A tryptophan is the bulkiest residue of the site considered here, a mixed surface of helix, strand and loop on a cupin domain-containing protein from the Terrabacteria group. The binder is a 76-residue miniprotein. All structures and binding effects below are computed, not measured.

Target: MAGQQVTSLDAPDQVLDMERGRFDIVHIAGGGVGRATFQPGWKWSEHEKPVVGGGDYCEAPHFLYVATGRLHVVMSDGDEVELKAGDIATIPAGHDGWVVGDEPVTMIDFGGVAKPF

Starting binder: MSESLRERIEDQLEFLPEVRRLRRRALEEGSPEAWRAFRKAFMVAQFRALYISQMAAGQGDEFLFSVETLEARVRR

Predicted complex (target, then binder):
């Protein structure tokens, strides 16, 4: 068998809501791919940290495609990057991030896939 | 596995009995309030499971969604 797997974020396996944020998640390739939608004013340390617990920085690394909006990212060592629509980024563990401006951020995170395609 | 990933897994394992208790209460009582409490806790558990899985994948580990998988991983 050729091993193709096809699914759609428009028919997600899970939908997770937080204040100013939503994740649509599909299970594929032995892991998960998510679409994060963050509204203006969303900040990881304000809105997600209280749910997941732990320290001051997100410890999940990300492999992102940004479809809309602008997201500012600060690493625990002070390095910063600002992502915009069309960008592809790897973000190591140890960061905070927030929506910039009045446009929602929509991005796809491939970091939860355990194997390359 | 990192110490941080182990801590997140252990916290999730400690939390899951509360989620199960809230489900049982909602089934027994059937009230909208009991169902809302369960749904809130279940959503938290799902977010934590996602976070754990993302951390695990970033460390080259397998996806860790089941209780059996979580328990086995913390023994390593």
């Amino acid at each position: 068998m050729a091993g193709q797997q096809v699914t759609s974020l428009d028919a997600p396996d899970q939908v997770l809501d937080m204040e100013r944020g939503r994740f649509d998640i599909v299970h594929i390739a032995g892991g998960g791919v998510g679409r994060a939608t963050f509204q203006p004013g969303w900040k990881w340390s304000e809105h997600e940290k209280p749910v997941v617990g732990g320290g001051d920085y997100c410890e999940a690394p990300h492999f992102l495609y940004v479809a809309t909006g602008r997201l500012h990212v600060v690493m625990s060592d002070g390095d910063e990057v600002e992502l915009k629509a069309g960008d592809i980024a790897t973000i190591p563990a140890g960061h905070d991030g927030w929506v910039v401006g009045d446009e929602p951020v929509t991005m796809i995170d491939f970091g939860g896939v355990a194997k390359p395609f | 596995m990192s110490e941080s990933l182990r801590e997140r897994i252990e916290d999730q394992l400690e939390f899951l009995p509360e989620v199960r208790r809230l489900r049982r209460r909602a089934l027994e009582e059937g009230s909208p309030e009991a169902w809302r409490a369960f749904r809130k806790a279940f959503m938290v558990a799902q977010f934590r499971a996602l976070y754990i899985s993302q951390m695990a994948a970033g460390q080259g580990d397998e996806f860790l969604f089941s209780v059996e998988t979580l328990e086995a991983r913390v023994r390593r």

The starting binder has no reliable predicted pose on the target. It is the initial working design, and each candidate is made from, and compared with, the working design of the moment. Changes are always to the binder.

Do R to V at position 48, L to W at 50 and F to H at 63 strengthen or weaken the complex?

Result: They are predicted to weaken it. The second helix loses a charge and gains a bulky ring, while the first strand becomes more polar. Neither version docks reliably, so contacts cannot explain the difference. The starting binder stays.

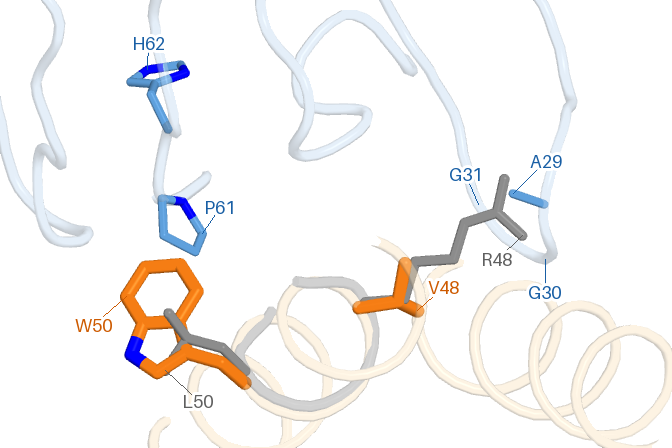
Changes at 48 and 50 near target P61 and H62, with the old binder laid onto the new pose, old side chains gray, new ones orange and target residues blue. Only one of the repeated predictions is pictured each time, with dashes for its possible hydrogen bonds; the description keeps to bonds found in a majority of the models.

Does M to Q at position 43 compromise recognition of the target?

Result: No, predicted recognition improves. A pose now emerges, with Q43 on the second helix hydrogen-bonding to the backbone of target D17. An amide suits an exposed strand edge better than methionine does, which may help settle the binder. This becomes the working design.

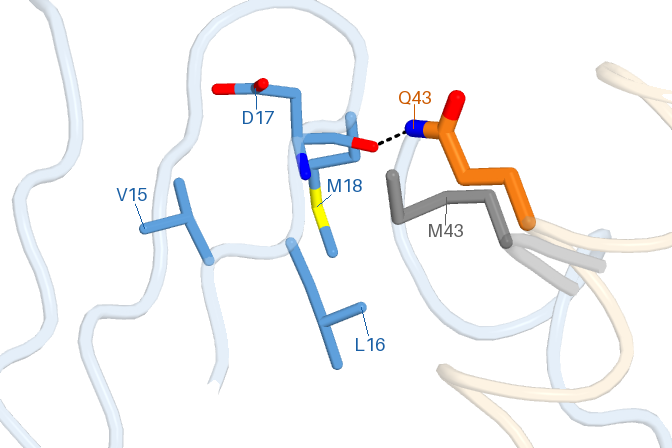
M to Q at 43, beside target V15, L16, D17 and M18.

Can you tell whether V to L at position 74 compromises binding?

Result: Yes, predicted binding is compromised. V74, on the second strand, has no stable contact with the target, yet the slightly larger leucine leaves the pose uncertain. The contacts offer no reason, and valine stays.

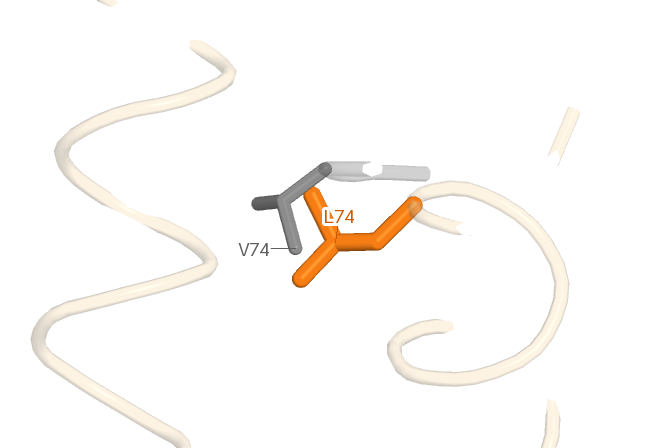
V to L at 74, with no target residue close enough to draw.

Before D to Y at position 61 goes on the order sheet, does it hurt binding?

Result: No, it is predicted to be essentially neutral. Neither side chain at this loop position engages the target steadily. Elsewhere, binder R8 gains hydrogen bonds to the backbone of target V52 and G53, and Q46 gains one to target Q14. Binder V44 and R48 let go of target V51, and A57 leaves target G112. These shifts may cancel, and the change is not kept.

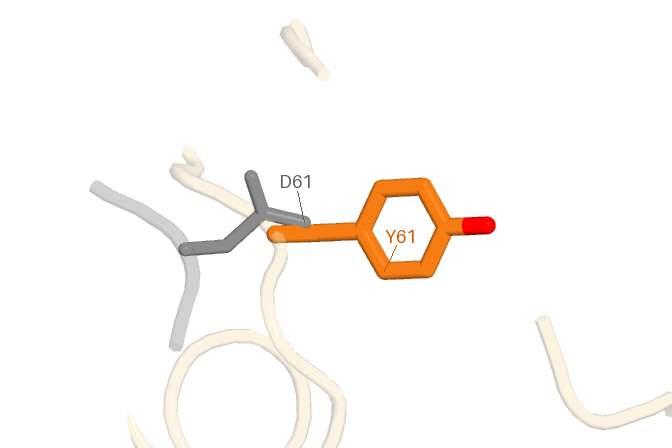
D to Y at 61, with no target residue in drawing range.

Is the complex stronger or weaker with R to H at position 8, R to M at 48 and F to Y at 63?

Result: It is predicted to be much weaker, with no dependable pose. R8, on the first helix, lay against target G53, R48 hydrogen-bonded to the backbone of target V51, and F63 covered target G31, G32 and G112. Methionine cannot replace arginine's hydrogen bond, though any of the changes could be responsible. None is kept.

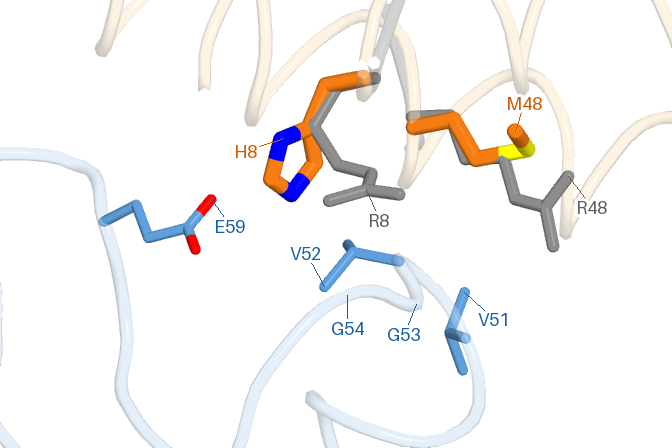
Changes at 8 and 48, laid onto the earlier pose beside target V51, V52, G53 and G54.

Is recognition compromised by V to I at position 44, F to Y at 47 and L to E at 50?

Result: Yes, predicted recognition suffers badly and the pose becomes uncertain. These second-helix residues covered a greasy patch on the target: V44 touched V51, F47 touched L16, M18, F23 and V51, and L50 touched L16, F23 and I25. Burying a hydroxyl and a charge there is probably costly. The candidate is dropped.

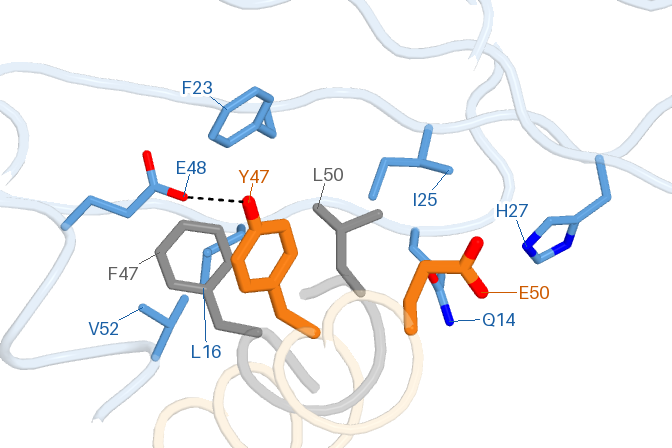
Changes at 47 and 50, near target L16, F23 and I25.

Does binding hold up with Y to W at position 51?

Result: No, predicted binding falls sharply. Y51, on the second helix, rested against target V52, E59 and A60 and hydrogen-bonded to the backbone of E59. With tryptophan there is no reliable pose, suggesting that tyrosine's shape and hydroxyl matter more than simply having an aromatic ring. Y51 stays.

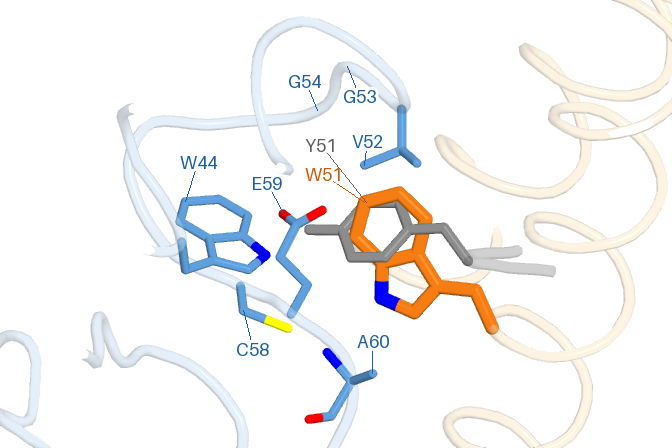
Y to W at 51, among target W44, V52, C58, E59 and A60.

Would ordering F to L at position 47, V to E at 67 and V to L at 74 hurt binding?

Result: No, the set is predicted to help. L47 keeps the phenylalanine's partners, target L16, M18, F23 and V51, so that patch needs no ring. Loop position 67 and strand position 74 make no lasting contact before or after. Binder Y51 now reaches target W44 but stops packing against E59, while binder M55 and A57 leave target A60 and G112, respectively.

L74 was unfavorable alone, so its partners may offset it or alter its effect. No single change can take the credit, and all three enter the working design.

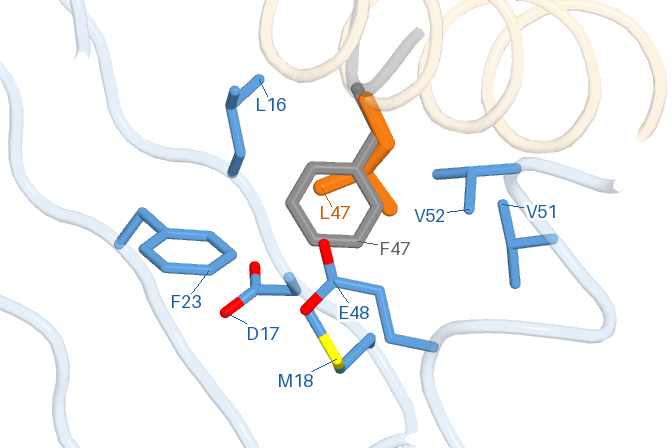
F to L at 47, beside target L16, M18, F23 and V51.

Do R to Y at position 8, L to V at 50 and Q to T at 54 strengthen or weaken the complex?

Result: They greatly weaken the predicted complex, which no longer docks convincingly. R8 met target G53, L50 met target L16, F23 and I25, and Q54 met target A60. Valine and threonine are shorter and less suited to a helix, so they may underfill the second helix's contact face. The working design stands.

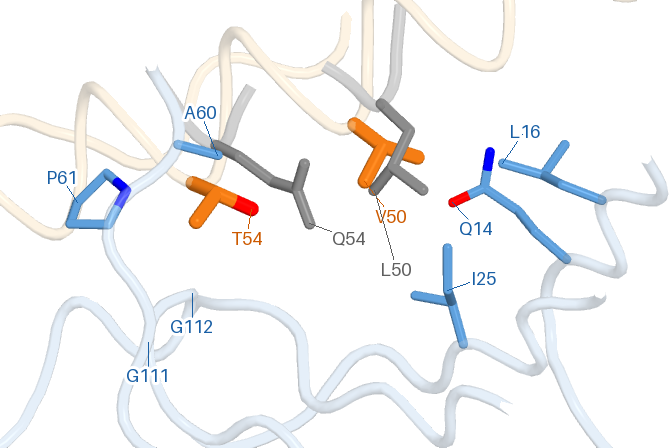
Changes at 50 and 54, near target L16, I25, A60 and P61.

Does recognition suffer with R to K at position 8, Q to R at 46 and Y to K at 51?

Result: Yes, predicted recognition is far poorer, without a trustworthy pose. Position 8 keeps its charge opposite target G53, but new charges replace Q46 against target L16 and Y51 against target W44, V52 and A60. These largely nonpolar surroundings plausibly suit neither. Nothing is carried forward.

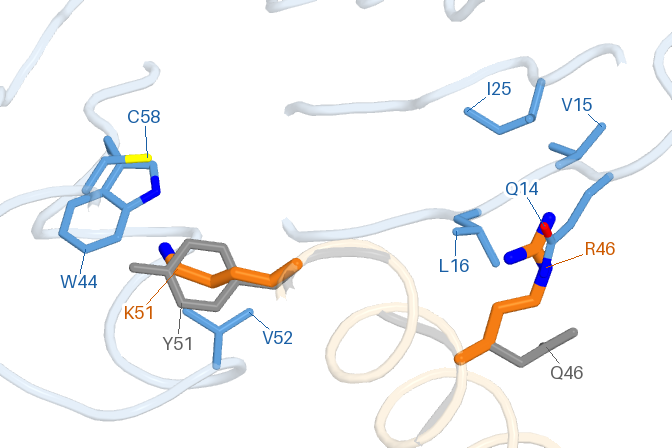
Changes at 46 and 51, laid onto the earlier pose near target L16, W44 and V52.

What happens to binding with E to R at position 10, W to E at 35 and D to Y at 61?

Result: Predicted binding is much stronger. These positions, in the first helix, second helix and a loop, have no persistent target contact before or after. Elsewhere, binder Y51 gains target C58, M55 regains target A60, and L64 meets target F117. Binder S4 loses a hydrogen bond to target E59, and Q43 stops packing against target D17.

The effect seems indirect, perhaps through the binder's fold or charge distribution. Y61 alone was neutral in an earlier background, and the other changes are not tested separately. All three join the working design.

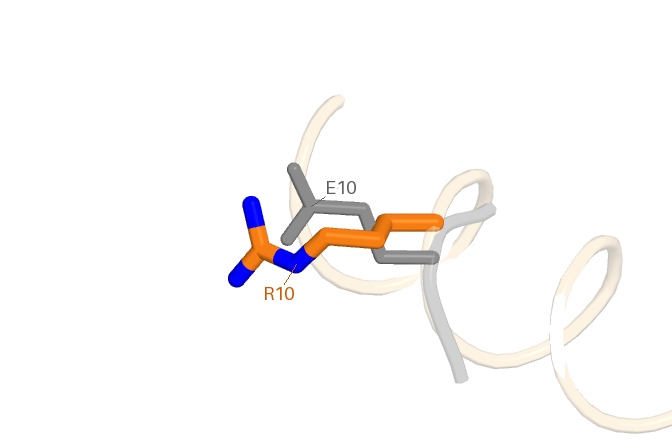
E to R at 10, with no target residue near enough to show.

Would E to T at position 62 be neutral to order, or would it shift binding?

Before answering, take the other candidate that comes ahead of it: would Q to F at position 46, R to E at 48 and A to L at 49 hurt binding?

Result: Yes, with these three changes predicted binding suffers severely and the pose is unresolved. On the second helix, Q46 lay against target L16, R48 bonded to the backbone of target V51, and A49 grazed target A114. Glutamate cannot donate that hydrogen bond, and the two larger side chains may crowd the interface. The set is discarded.

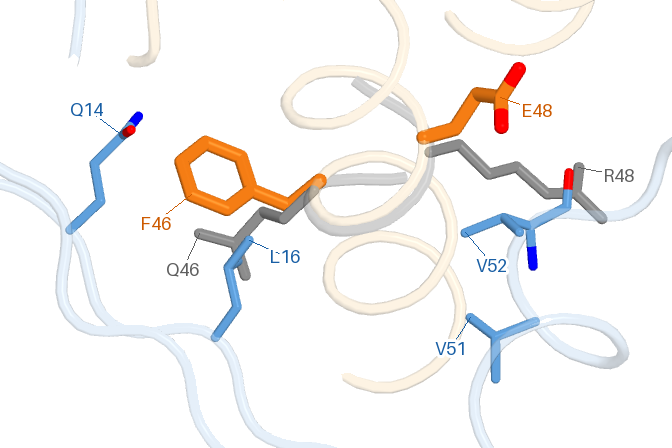
Changes at 46 and 48, near target Q14, L16, V51 and V52.

Now, does E to T at position 62 strengthen or weaken the complex?

Result: It does neither, in the prediction. E62, on the first strand, only brushes target G30, and threonine makes no steady contact, so little seems to be at stake. E62 stays.

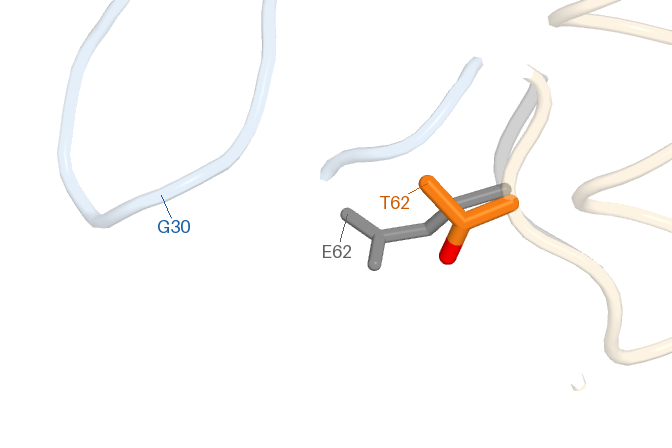
E to T at 62, near target G30.

Do R to L at position 48, F to Y at 65 and E to R at 71 compromise recognition?

Result: Yes, predicted recognition drops steeply. Leucine loses the hydrogen bond to target V51. In the strands, F65's light contacts with target K115, P116 and F117 disappear, as does E71's with F117. Binder R8 also leaves target G54, and S53 loses both target V113 and its backbone bond to A114. The interface appears to loosen in several places, and the candidate is set aside.

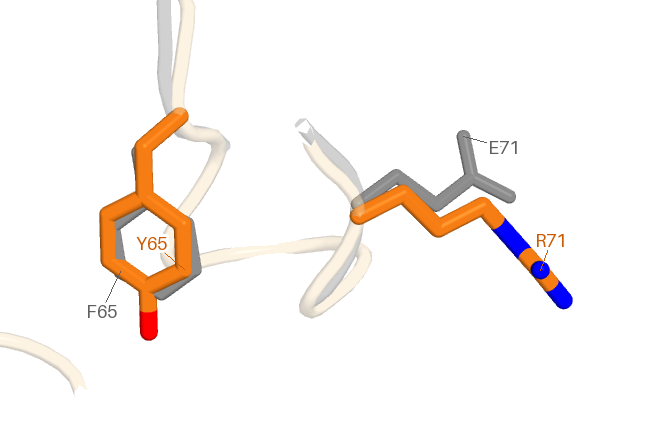
Changes at 65 and 71, with the old binder laid onto the new pose and no target residue close enough to draw.

Can you tell whether R to L at position 8, L to T at 47 and R to K at 73 compromise binding?

Result: Yes, predicted binding is heavily compromised. T47 keeps target V51 but loses L16, M18 and F23, probably being too small and polar for the patch. L8 only skims the target glycines that arginine covered, and K73, on the second strand, loses target F117. Binder S53 also leaves target V113. A regained bond from binder S4 to target E59 does not compensate, and the working design stays.

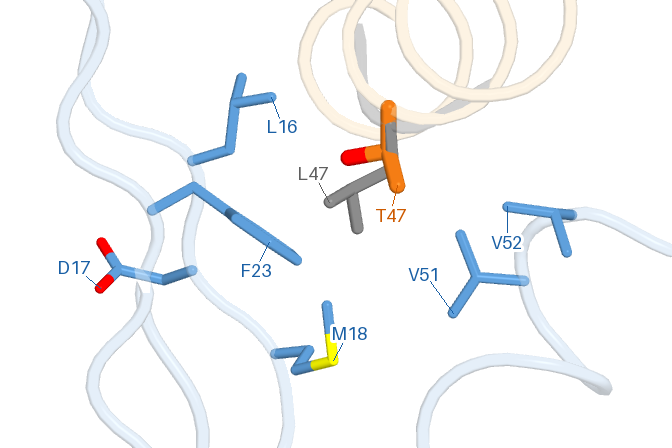
L to T at 47, beside target L16, M18, F23 and V51.

Before ordering Q to W at position 46, L to D at 64 and E to D at 71, should we expect them to hurt binding?

Result: Yes, predicted binding is far worse, and no clear pose remains. Q46 touched target L16, while L64 packed against target F117 and E71 brushed it. Tryptophan may be too bulky, and aspartate is a poor partner for a phenyl ring. None is adopted.

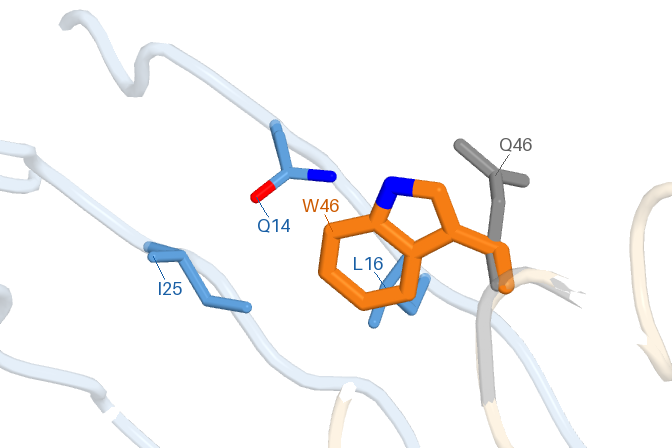
Q to W at 46, laid onto the earlier pose beside target Q14, L16 and I25.

Do L to K at position 47, M to Y at 55 and L to V at 64 strengthen or weaken the complex?

Result: They are predicted to weaken it greatly, leaving the pose in doubt. Lysine brings charge to the patch around target M18 and F23, probably at a cost. Tyrosine replaces the flexible M55 against target E59 and A60, and valine may fall short of target F117. The working design is retained.

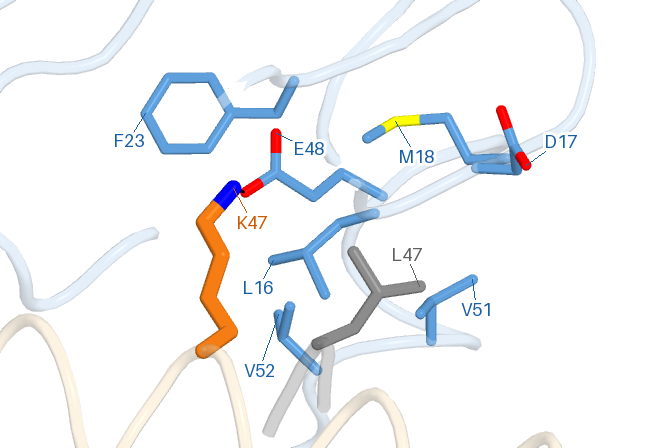
L to K at 47, near target L16, M18, F23 and V51.

The best design overall carries R10, E35, Q43, L47, Y61, E67 and L74. It has a confidently modelled interface and is predicted to bind far better than the start.

Final binder: MSESLRERIRDQLEFLPEVRRLRRRALEEGSPEAERAFRKAFQVAQLRALYISQMAAGQGYEFLFSEETLEARLRR

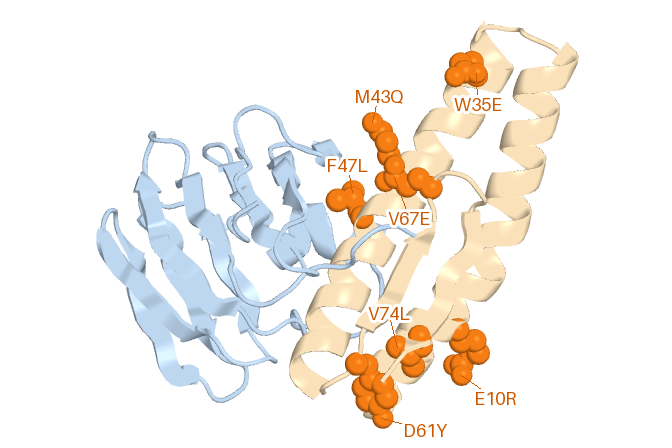
The final complex, with the target pale blue, the binder pale orange and side chains that differ from the start as orange spheres.

The predictions favor a binder whose second helix carries the interface. Nonpolar V44, L47 and L50 cover target L16, M18, F23, I25, V51 and V113, with neutral Q46 alongside. Binder Y51 fits among target W44, V52, C58 and A60 and bonds to the backbone of E59, supported by Q54 and M55 against A60. Binder R48 and S53 supply hydrogen bonds to the backbone of target V51 and A114, respectively.

Around that helix, binder R8 lies over target G53 and G54, and L64, S66 and R73 gather around target F117, with S66 bonding to its backbone. E67 bonds to target Q14 in the final model. Q43 helps a pose emerge, although its bond to target D17 is not among the final contacts.

The predictions disfavor tryptophan at 51, even alone. With less certainty, because these changes come in groups, they disfavor polar or charged side chains at 47 and 50, bulk at 46, shorter side chains at 64, and giving up arginine at 8 or 48. Positions away from the interface also deserve attention, since changes there can move predicted binding in either direction.